# Designing a minibinder for an iron-sulfur cluster assembly accessory protein

The target is a bacterial iron-sulfur cluster assembly accessory protein.

Target sequence: MQQATLEFTVTPSAAKEIKRIADENGITDIILRVRVVPGGCSGFQYAMGFDDEISETDKVVEAENGVKVVIDEFSAPYIRGAVLDYVTDFMGGGFTIKNPNAVSSCGCGNSFSCG

Starting binder sequence: SSAFERRFLIFLQLMSPELRMRMMMAYRRFMRENGYEEMTEDVAERFADFLERNYPDDENLRGFFYFFMDMYRRIRARQ

In silico complex, binder last:
Amino acid sequence: MQQATLEFTVTPSAAKEIKRIADENGITDIILRVRVVPGGCSGFQYAMGFDDEISETDKVVEAENGVKVVIDEFSAPYIRGAVLDYVTDFMGGGFTIKNPNAVSSCGCGNSFSCG
Amino acid sequence: SSAFERRFLIFLQLMSPELRMRMMMAYRRFMRENGYEEMTEDVAERFADFLERNYPDDENLRGFFYFFMDMYRRIRARQ
């Protein structure tokens, strides 16, 4: 069975910061789960957290520094084409996920709707 | 600090700056108002209720915390 590659970009700065956080906390197998969750103003938002398992139905994106981003099949269509970046703003550094397929977003930058 | 609280603090580092700020402000308010010193799993369930009561229009904040709780529970169940 051929595996379809999910179009999802993890920038070098994001991968570096994920690696740094993992190292500080003793996480050696770096599995970052990204999932869409409900959000009030836009319908969906992106959430992520370290996981310890990759299921057979997950889509896996290999990034720099040994980072594996895993996305469940339900979330994959909403995440396709998105870019996970690490940026600095007036509140300090932080992760953003920007999806050019999104129809709209709230001011937080982490929510969207598809239309 | 507890294993739960440590995982929560790691989770905060993975948020956007704006959402992290709002979550931290809600967290500090909750802990101060209720006199909690440590975020245990039991306290976290009360924090979820607090978010429902005090941030009814902030579905992003509540959704992120529910995602964290779900992830934590699944990981713990596997260990």

Every structure and every change in binding described here is a computational prediction, with no measurement to confirm it.

## The first helix and its neighbors

Is predicted binding to the target worse or better with p.Leu14Val/p.Leu19Tyr?

Result: Neither; it is about unchanged, so the starting design remains the reference, the best design so far and the basis of each new mutant. In binder helix 1, Leu14 nestles against the target's Leu32, Met48, Gly49, Phe50 and Phe95, whereas the shorter valine reaches only Met48 and Phe50. In helix 2, Tyr19 gains contact with target Ser113, which may offset that loss.

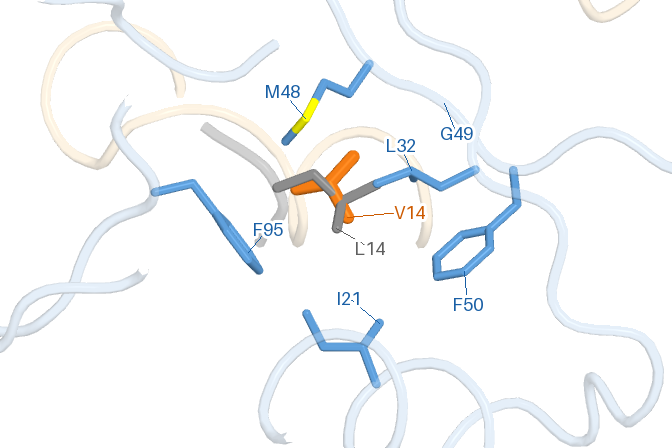
The p.Leu14Val substitution, with the old side chain in gray, the new one in orange and target residues including Met48, Phe50 and Phe95 in blue. Here and below, any dashes link polar atoms that lie close in one sampled model; a bond that most other predictions lack is treated as absent in the text.

Does p.Gln13Glu make this a better or a worse binder in the model?

Result: Neither; it stays comparable. Both side chains rest on target Ile21. Glutamate adds a salt bridge to target Arg20 but also sits near the negatively charged Glu24, so attraction and repulsion may cancel.

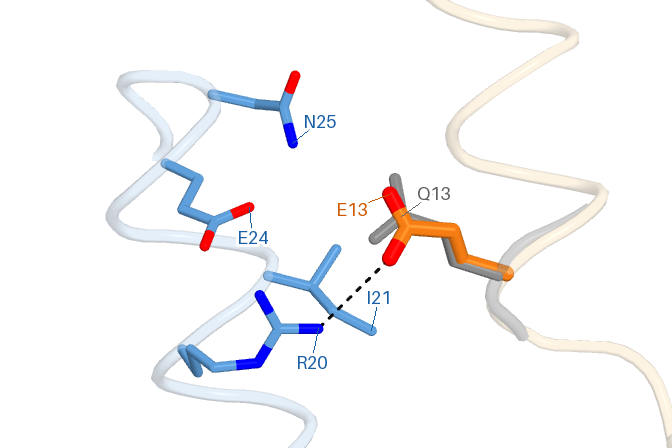
The p.Gln13Glu substitution beside target Arg20, Ile21 and Glu24.

## Along helix 4

Is p.Phe67Asp expected to weaken or strengthen binding?

Result: Neither; it holds steady. The binder's Phe67 lies across target Arg35, Val37, Ala47 and Met48. Aspartate loses Met48 but keeps the others and forms a salt bridge with Arg35, which plausibly makes up for the missing ring.

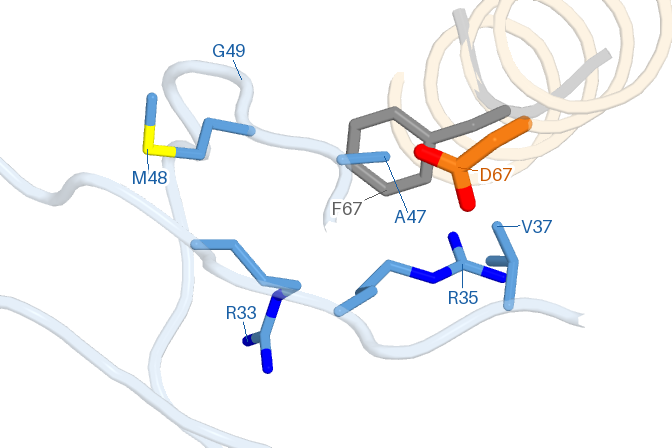
The p.Phe67Asp substitution facing target Arg35, Val37, Ala47 and Met48.

Is modelled binding worse or better with p.Glu59Ser/p.Arg74Asn?

Result: Neither; it is much the same. Binder position 59 trades contact with target Gly39 for a hydrogen bond to the Gly40 backbone. Asn74 removes a positive charge near target Arg35 but finds no lasting partner. Both changes look helpful, so the contacts do not explain the flat outcome.

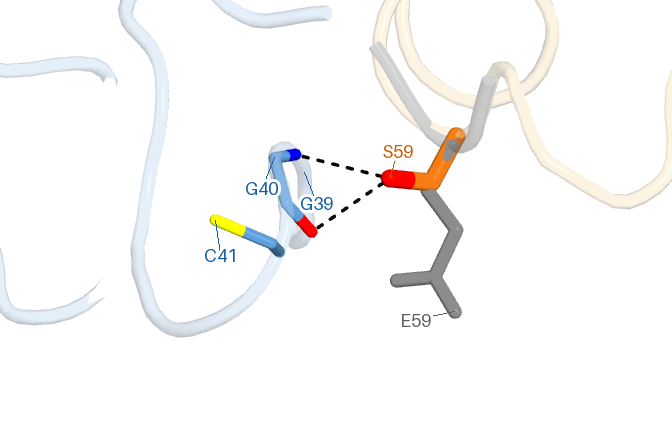
The p.Glu59Ser substitution next to target Gly39, Gly40 and Cys41.

Does p.Phe67Leu/p.Ile75Val give a better or a worse predicted binder?

Result: A far worse one, and the reference stays. Leu67 keeps target Val37 and Ala47 but loses Arg35 and Met48, while Val75 slips off target Asp52. The binder's Asn60 and Phe64 also lose contacts. Unlike aspartate, leucine offers Arg35 no charge in place of the ring, which may matter, though this mutant cannot separate the two substitutions.

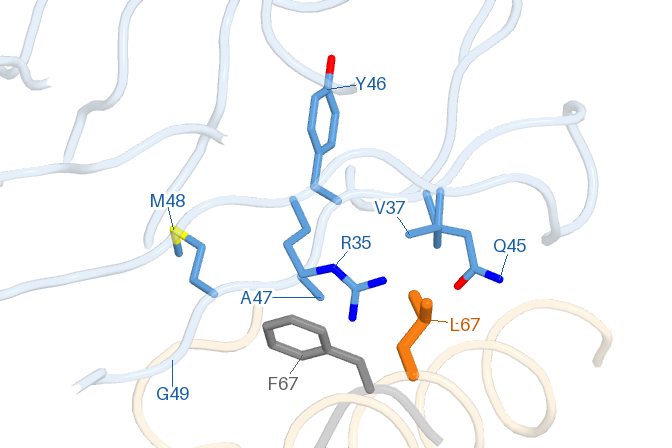
The p.Phe67Leu substitution with target Arg35, Val37, Ala47 and Met48.

## Around the target's loops and strands

Is computed binding weakened or strengthened by p.Ser16Gly/p.Asp70Glu?

Result: Neither; it is steady. In the loop after binder helix 1, glycine gives up serine's hydrogen bond to target Asn110. In helix 4, Glu70 preserves aspartate's salt bridge to target Arg35. The lost hydrogen bond seems to cost little here.

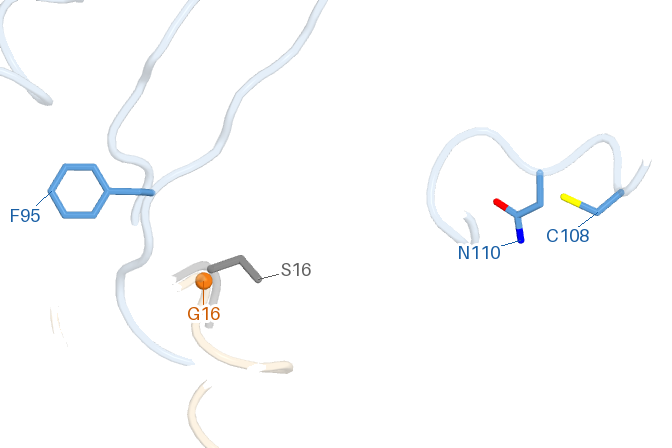
The p.Ser16Gly substitution near target Phe95, Cys108 and Asn110.

With p.Glu59Thr, is binding predicted to be worse or better?

Result: Neither; it is essentially unchanged. The binder's Glu59 leans on target Gly39, while the shorter threonine only grazes that loop, suggesting that the contact contributes little.

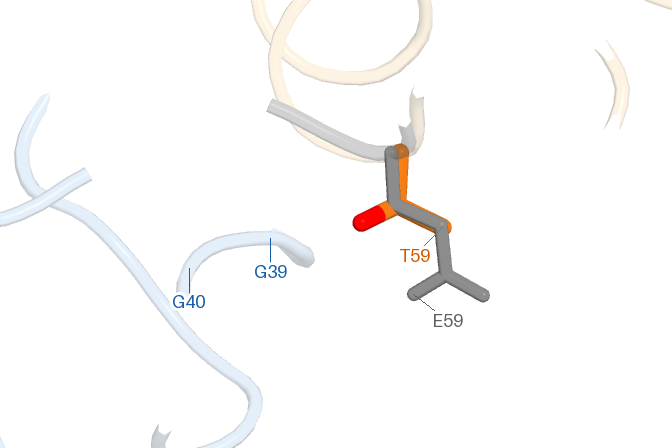
The p.Glu59Thr substitution beside target Gly39 and Gly40.

Should we expect a better or a worse binder from p.Phe64Asn?

Result: A better binder in the model, and this mutant becomes the reference. Phe64 in helix 4 covers target Gln45, Tyr46 and Ala47, whereas asparagine only skims the surface. Elsewhere, binder Phe11 gains contact with target Met48, and binder Arg6 loses its hydrogen bond to target Asn25. The contacts do not readily explain the gain, but a polar side chain may suit Gln45 and the nearby backbone better than a bulky ring.

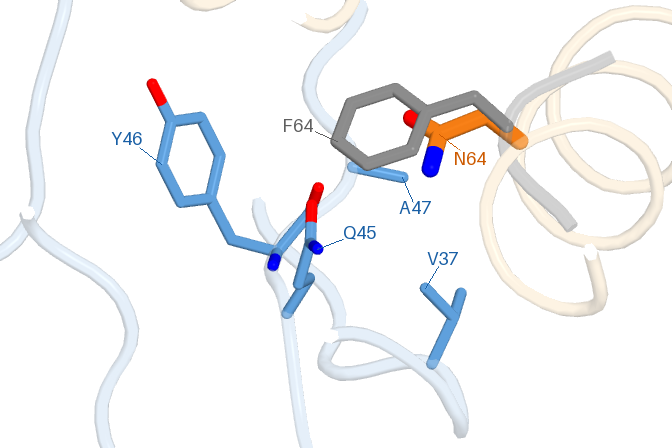
The p.Phe64Asn substitution facing target Val37, Gln45, Tyr46 and Ala47.

## Helices 1 and 2

Does p.Ile10Val weaken or strengthen predicted binding?

Result: Neither; it stays level with the new reference. Valine is one carbon smaller than isoleucine, yet from helix 1 it still reaches target Asn25 and Phe50.

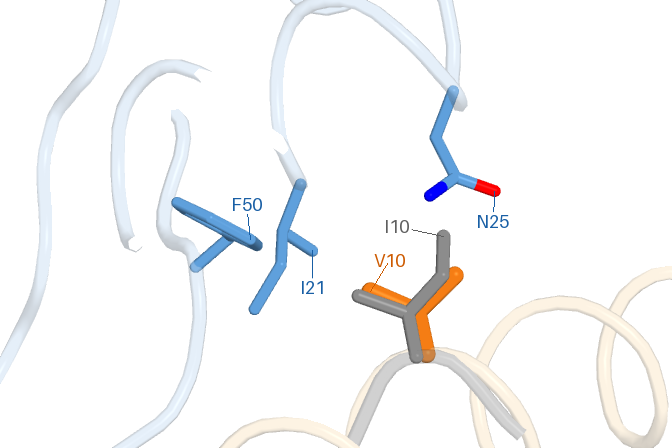
The p.Ile10Val substitution with target Ile21, Asn25 and Phe50.

Does the model see a better or a worse binder in p.Pro17Ala?

Result: A better binder, so Ala17 joins Asn64 in the reference. At the start of binder helix 2, proline sits against target Gly94, while alanine only brushes the stretch from Met91 to Gly94. Binder Glu59 regains target Gly39, and the contact between Phe11 and Met48 disappears. Removing proline's rigid ring may let the backbone settle more comfortably, but the contacts give no clear cause.

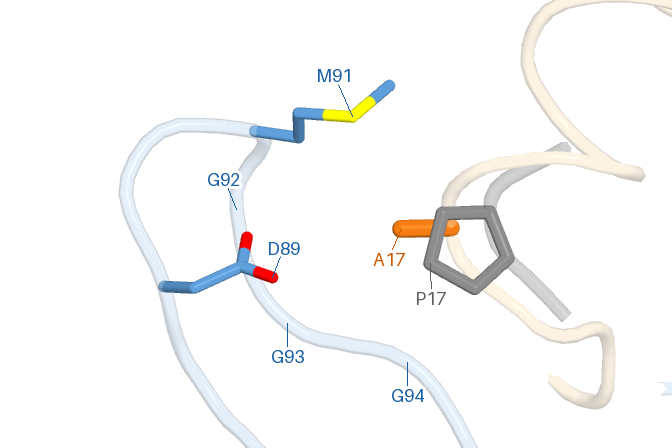
The p.Pro17Ala substitution beside target Met91, Gly92, Gly93 and Gly94.

## Facing target Gln45

Is binding computed to be worse or better with p.Phe4Ile/p.Asn64Gln?

Result: Better, and both substitutions enter the reference. Before the change, binder Asn64 hydrogen-bonds to target Gln45. Glutamine, one methylene longer, keeps that bond, fits against Gln45 and Ala47, and adds a hydrogen bond to the Tyr46 backbone. The binder's Leu19 and Asn60 also pick up target Asn110 and Ser111, respectively. Position 4 has no consistent target contact either way, so Gln64 is the likelier cause, although it is not tested alone.

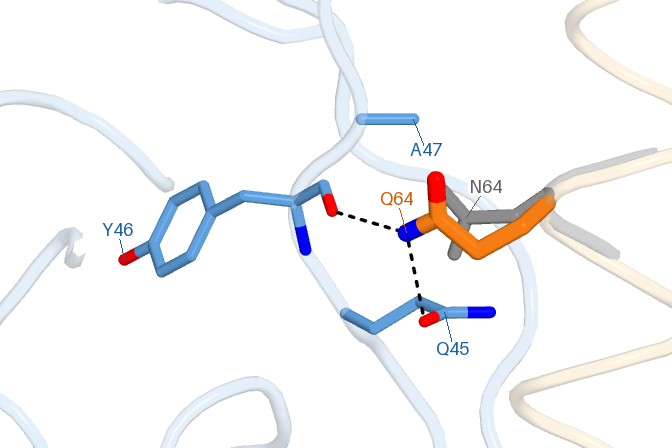
The p.Asn64Gln substitution against target Gln45, Tyr46 and Ala47.

Is p.Met21Arg/p.Asn60Val predicted to make a better or a worse binder?

Result: Neither; it remains comparable. Binder Arg21 touches target Met91 as methionine does. Val60 loses asparagine's hydrogen bonds to target Gly40 and Ser111, but still lies against Gln45 and bonds to it through the binder's backbone, which needs no polar side chain.

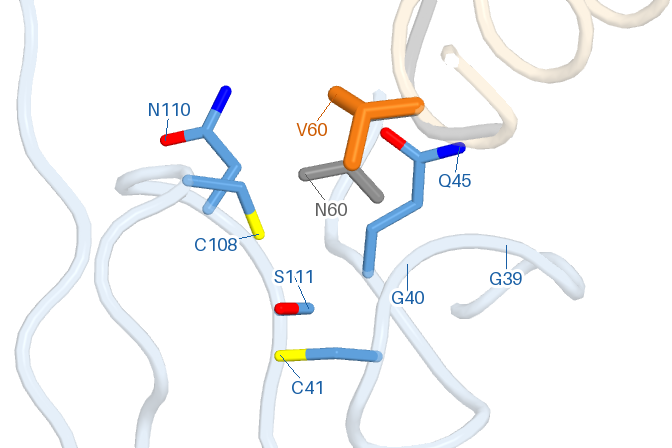
The p.Asn60Val substitution among target Gly40, Gln45 and Ser111.

Does p.Asn60Leu/p.Arg78Lys weaken or strengthen modelled binding?

Result: Neither; it holds steady. Binder Leu60 keeps the backbone bond to target Gln45 and replaces the other hydrogen bonds with packing against Gly40 and Cys108. Lys78 retains arginine's salt bridges to target Asp52 and Glu53, while binder Arg74 takes over the one to Asp51. These exchanges may balance out.

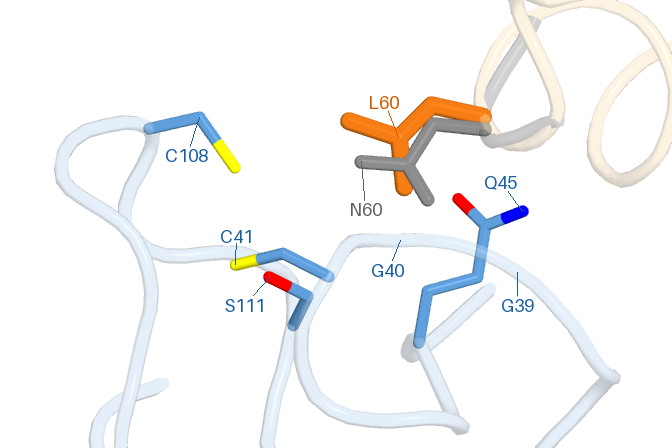
The p.Asn60Leu substitution near target Gly40, Gln45 and Cys108.

## The charged end of helix 4

Is expected binding worse or better with p.Ile75Val alone?

Result: Neither; it is about unchanged. Valine has only a glancing contact with target Asp52, where the binder's isoleucine rests. This tolerance points to Leu67, or the combination, as the source of the earlier large drop, though the reference has since changed.

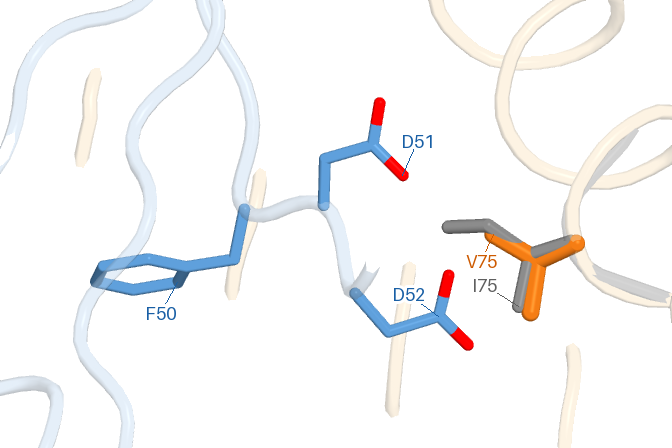
The p.Ile75Val substitution beside target Phe50, Asp51 and Asp52.

Does p.Asp70Glu by itself yield a better or a worse computed binder?

Result: Neither; it stays comparable. This time the longer glutamate loses the salt bridge to target Arg35, and binder Asn60 loses its hydrogen bond to target Ser111. Neither link appears essential in this reference.

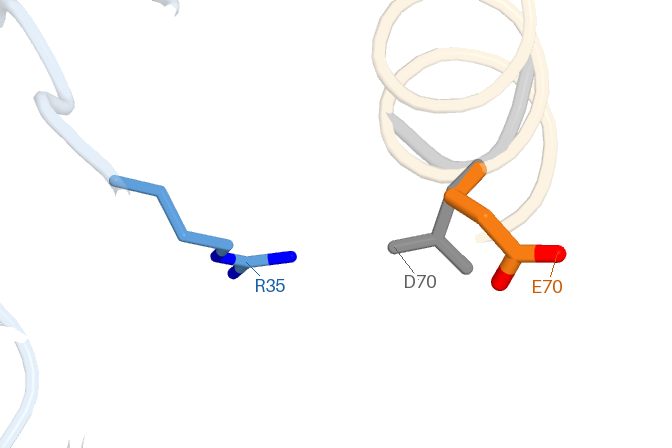
The p.Asp70Glu substitution with target Arg35.

## Loops on both partners

Is p.Glu59Val predicted to weaken or strengthen binding?

Result: Neither; it is steady. Valine meets target Gly39 and Gly40 just as the binder's glutamate does. Glycines offer no charged partner, which may be why serine, threonine and valine can all stand in here.

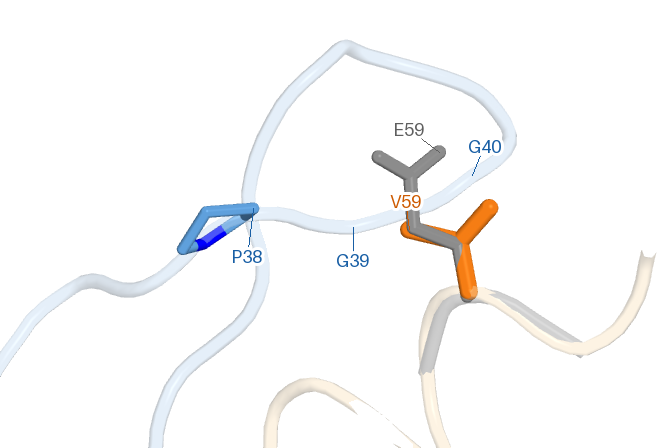
The p.Glu59Val substitution next to target Pro38, Gly39 and Gly40.

In the model, is binding worse or better with p.Ser16Pro?

Result: Neither; it hardly moves. Proline rests against target Asn110 instead of hydrogen-bonding to it. Binder Met15 loses its backbone bond to target Phe95, and binder Ala17 parts from target Met91, yet the design seems to absorb these losses.

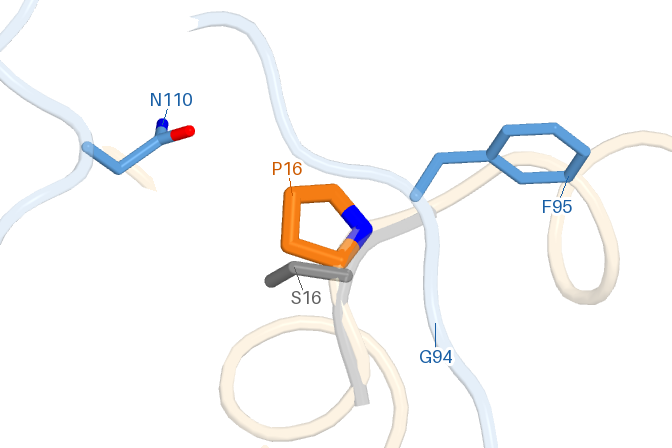
The p.Ser16Pro substitution near target Gly94, Phe95 and Asn110.

Would p.Met39Phe make a better or a worse binder, according to the prediction?

Result: Neither; it is comparable, and the reference stands. Position 39 lies in a binder loop where neither side chain keeps contact with the target.

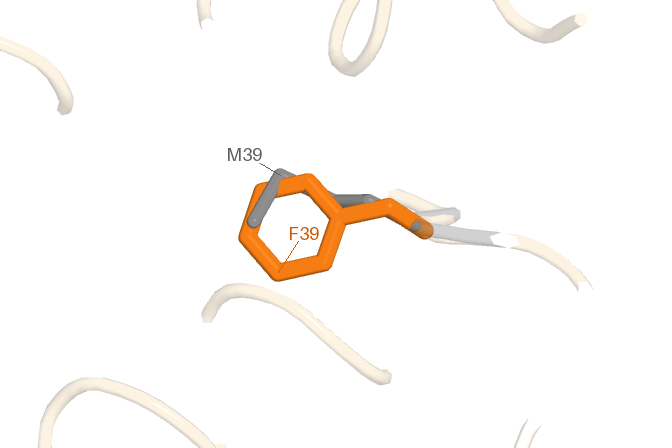
The p.Met39Phe substitution, with no target residue close enough to be drawn.

## What this target wants from a binder

The best design overall carries p.Phe4Ile/p.Pro17Ala/p.Phe64Gln. It is predicted to bind far better than the starting design, and its interface is modelled with confidence.

Final binder sequence: SSAIERRFLIFLQLMSAELRMRMMMAYRRFMRENGYEEMTEDVAERFADFLERNYPDDENLRGQFYFFMDMYRRIRARQ

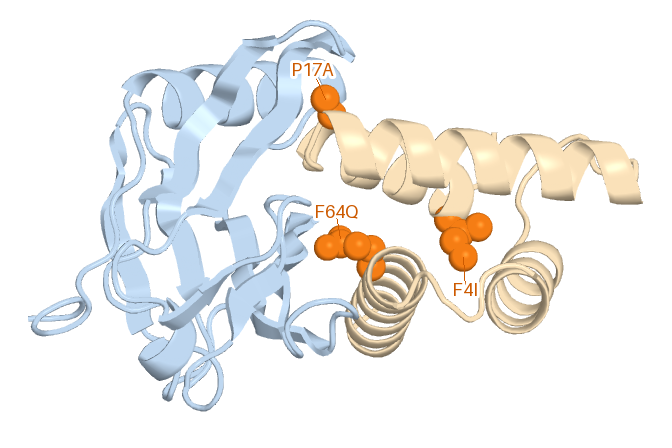
The whole final complex, with the target in pale blue, the binder in pale orange and the side chains that differ from the start as orange spheres.

The predictions favor an amide over phenylalanine at binder position 64, with glutamine in the best design hydrogen-bonding to target Gln45 and the Tyr46 backbone. They also favor alanine over proline at position 17, beside target Met91 and its neighboring glycines.

The broadest nonpolar contacts come from binder Leu14, against target Leu32, Met48, Phe50 and Phe95, and from binder Phe67, across target Arg35, Val37, Ala47 and Met48. Position 67 appears to need a side chain that engages Arg35, through either a ring or a negative charge. The combination to avoid is Leu67 with Val75.

At binder position 78, a positive side chain complements the target's acidic run from Asp51 to Glu53, although only arginine and lysine are compared. Position 60 keeps its backbone bond to target Gln45 with asparagine, valine or leucine. Binder positions 10, 13, 16, 59 and 70 tolerate the substitutions tried, and the predictions give no reason to add a salt bridge where a like charge sits next door.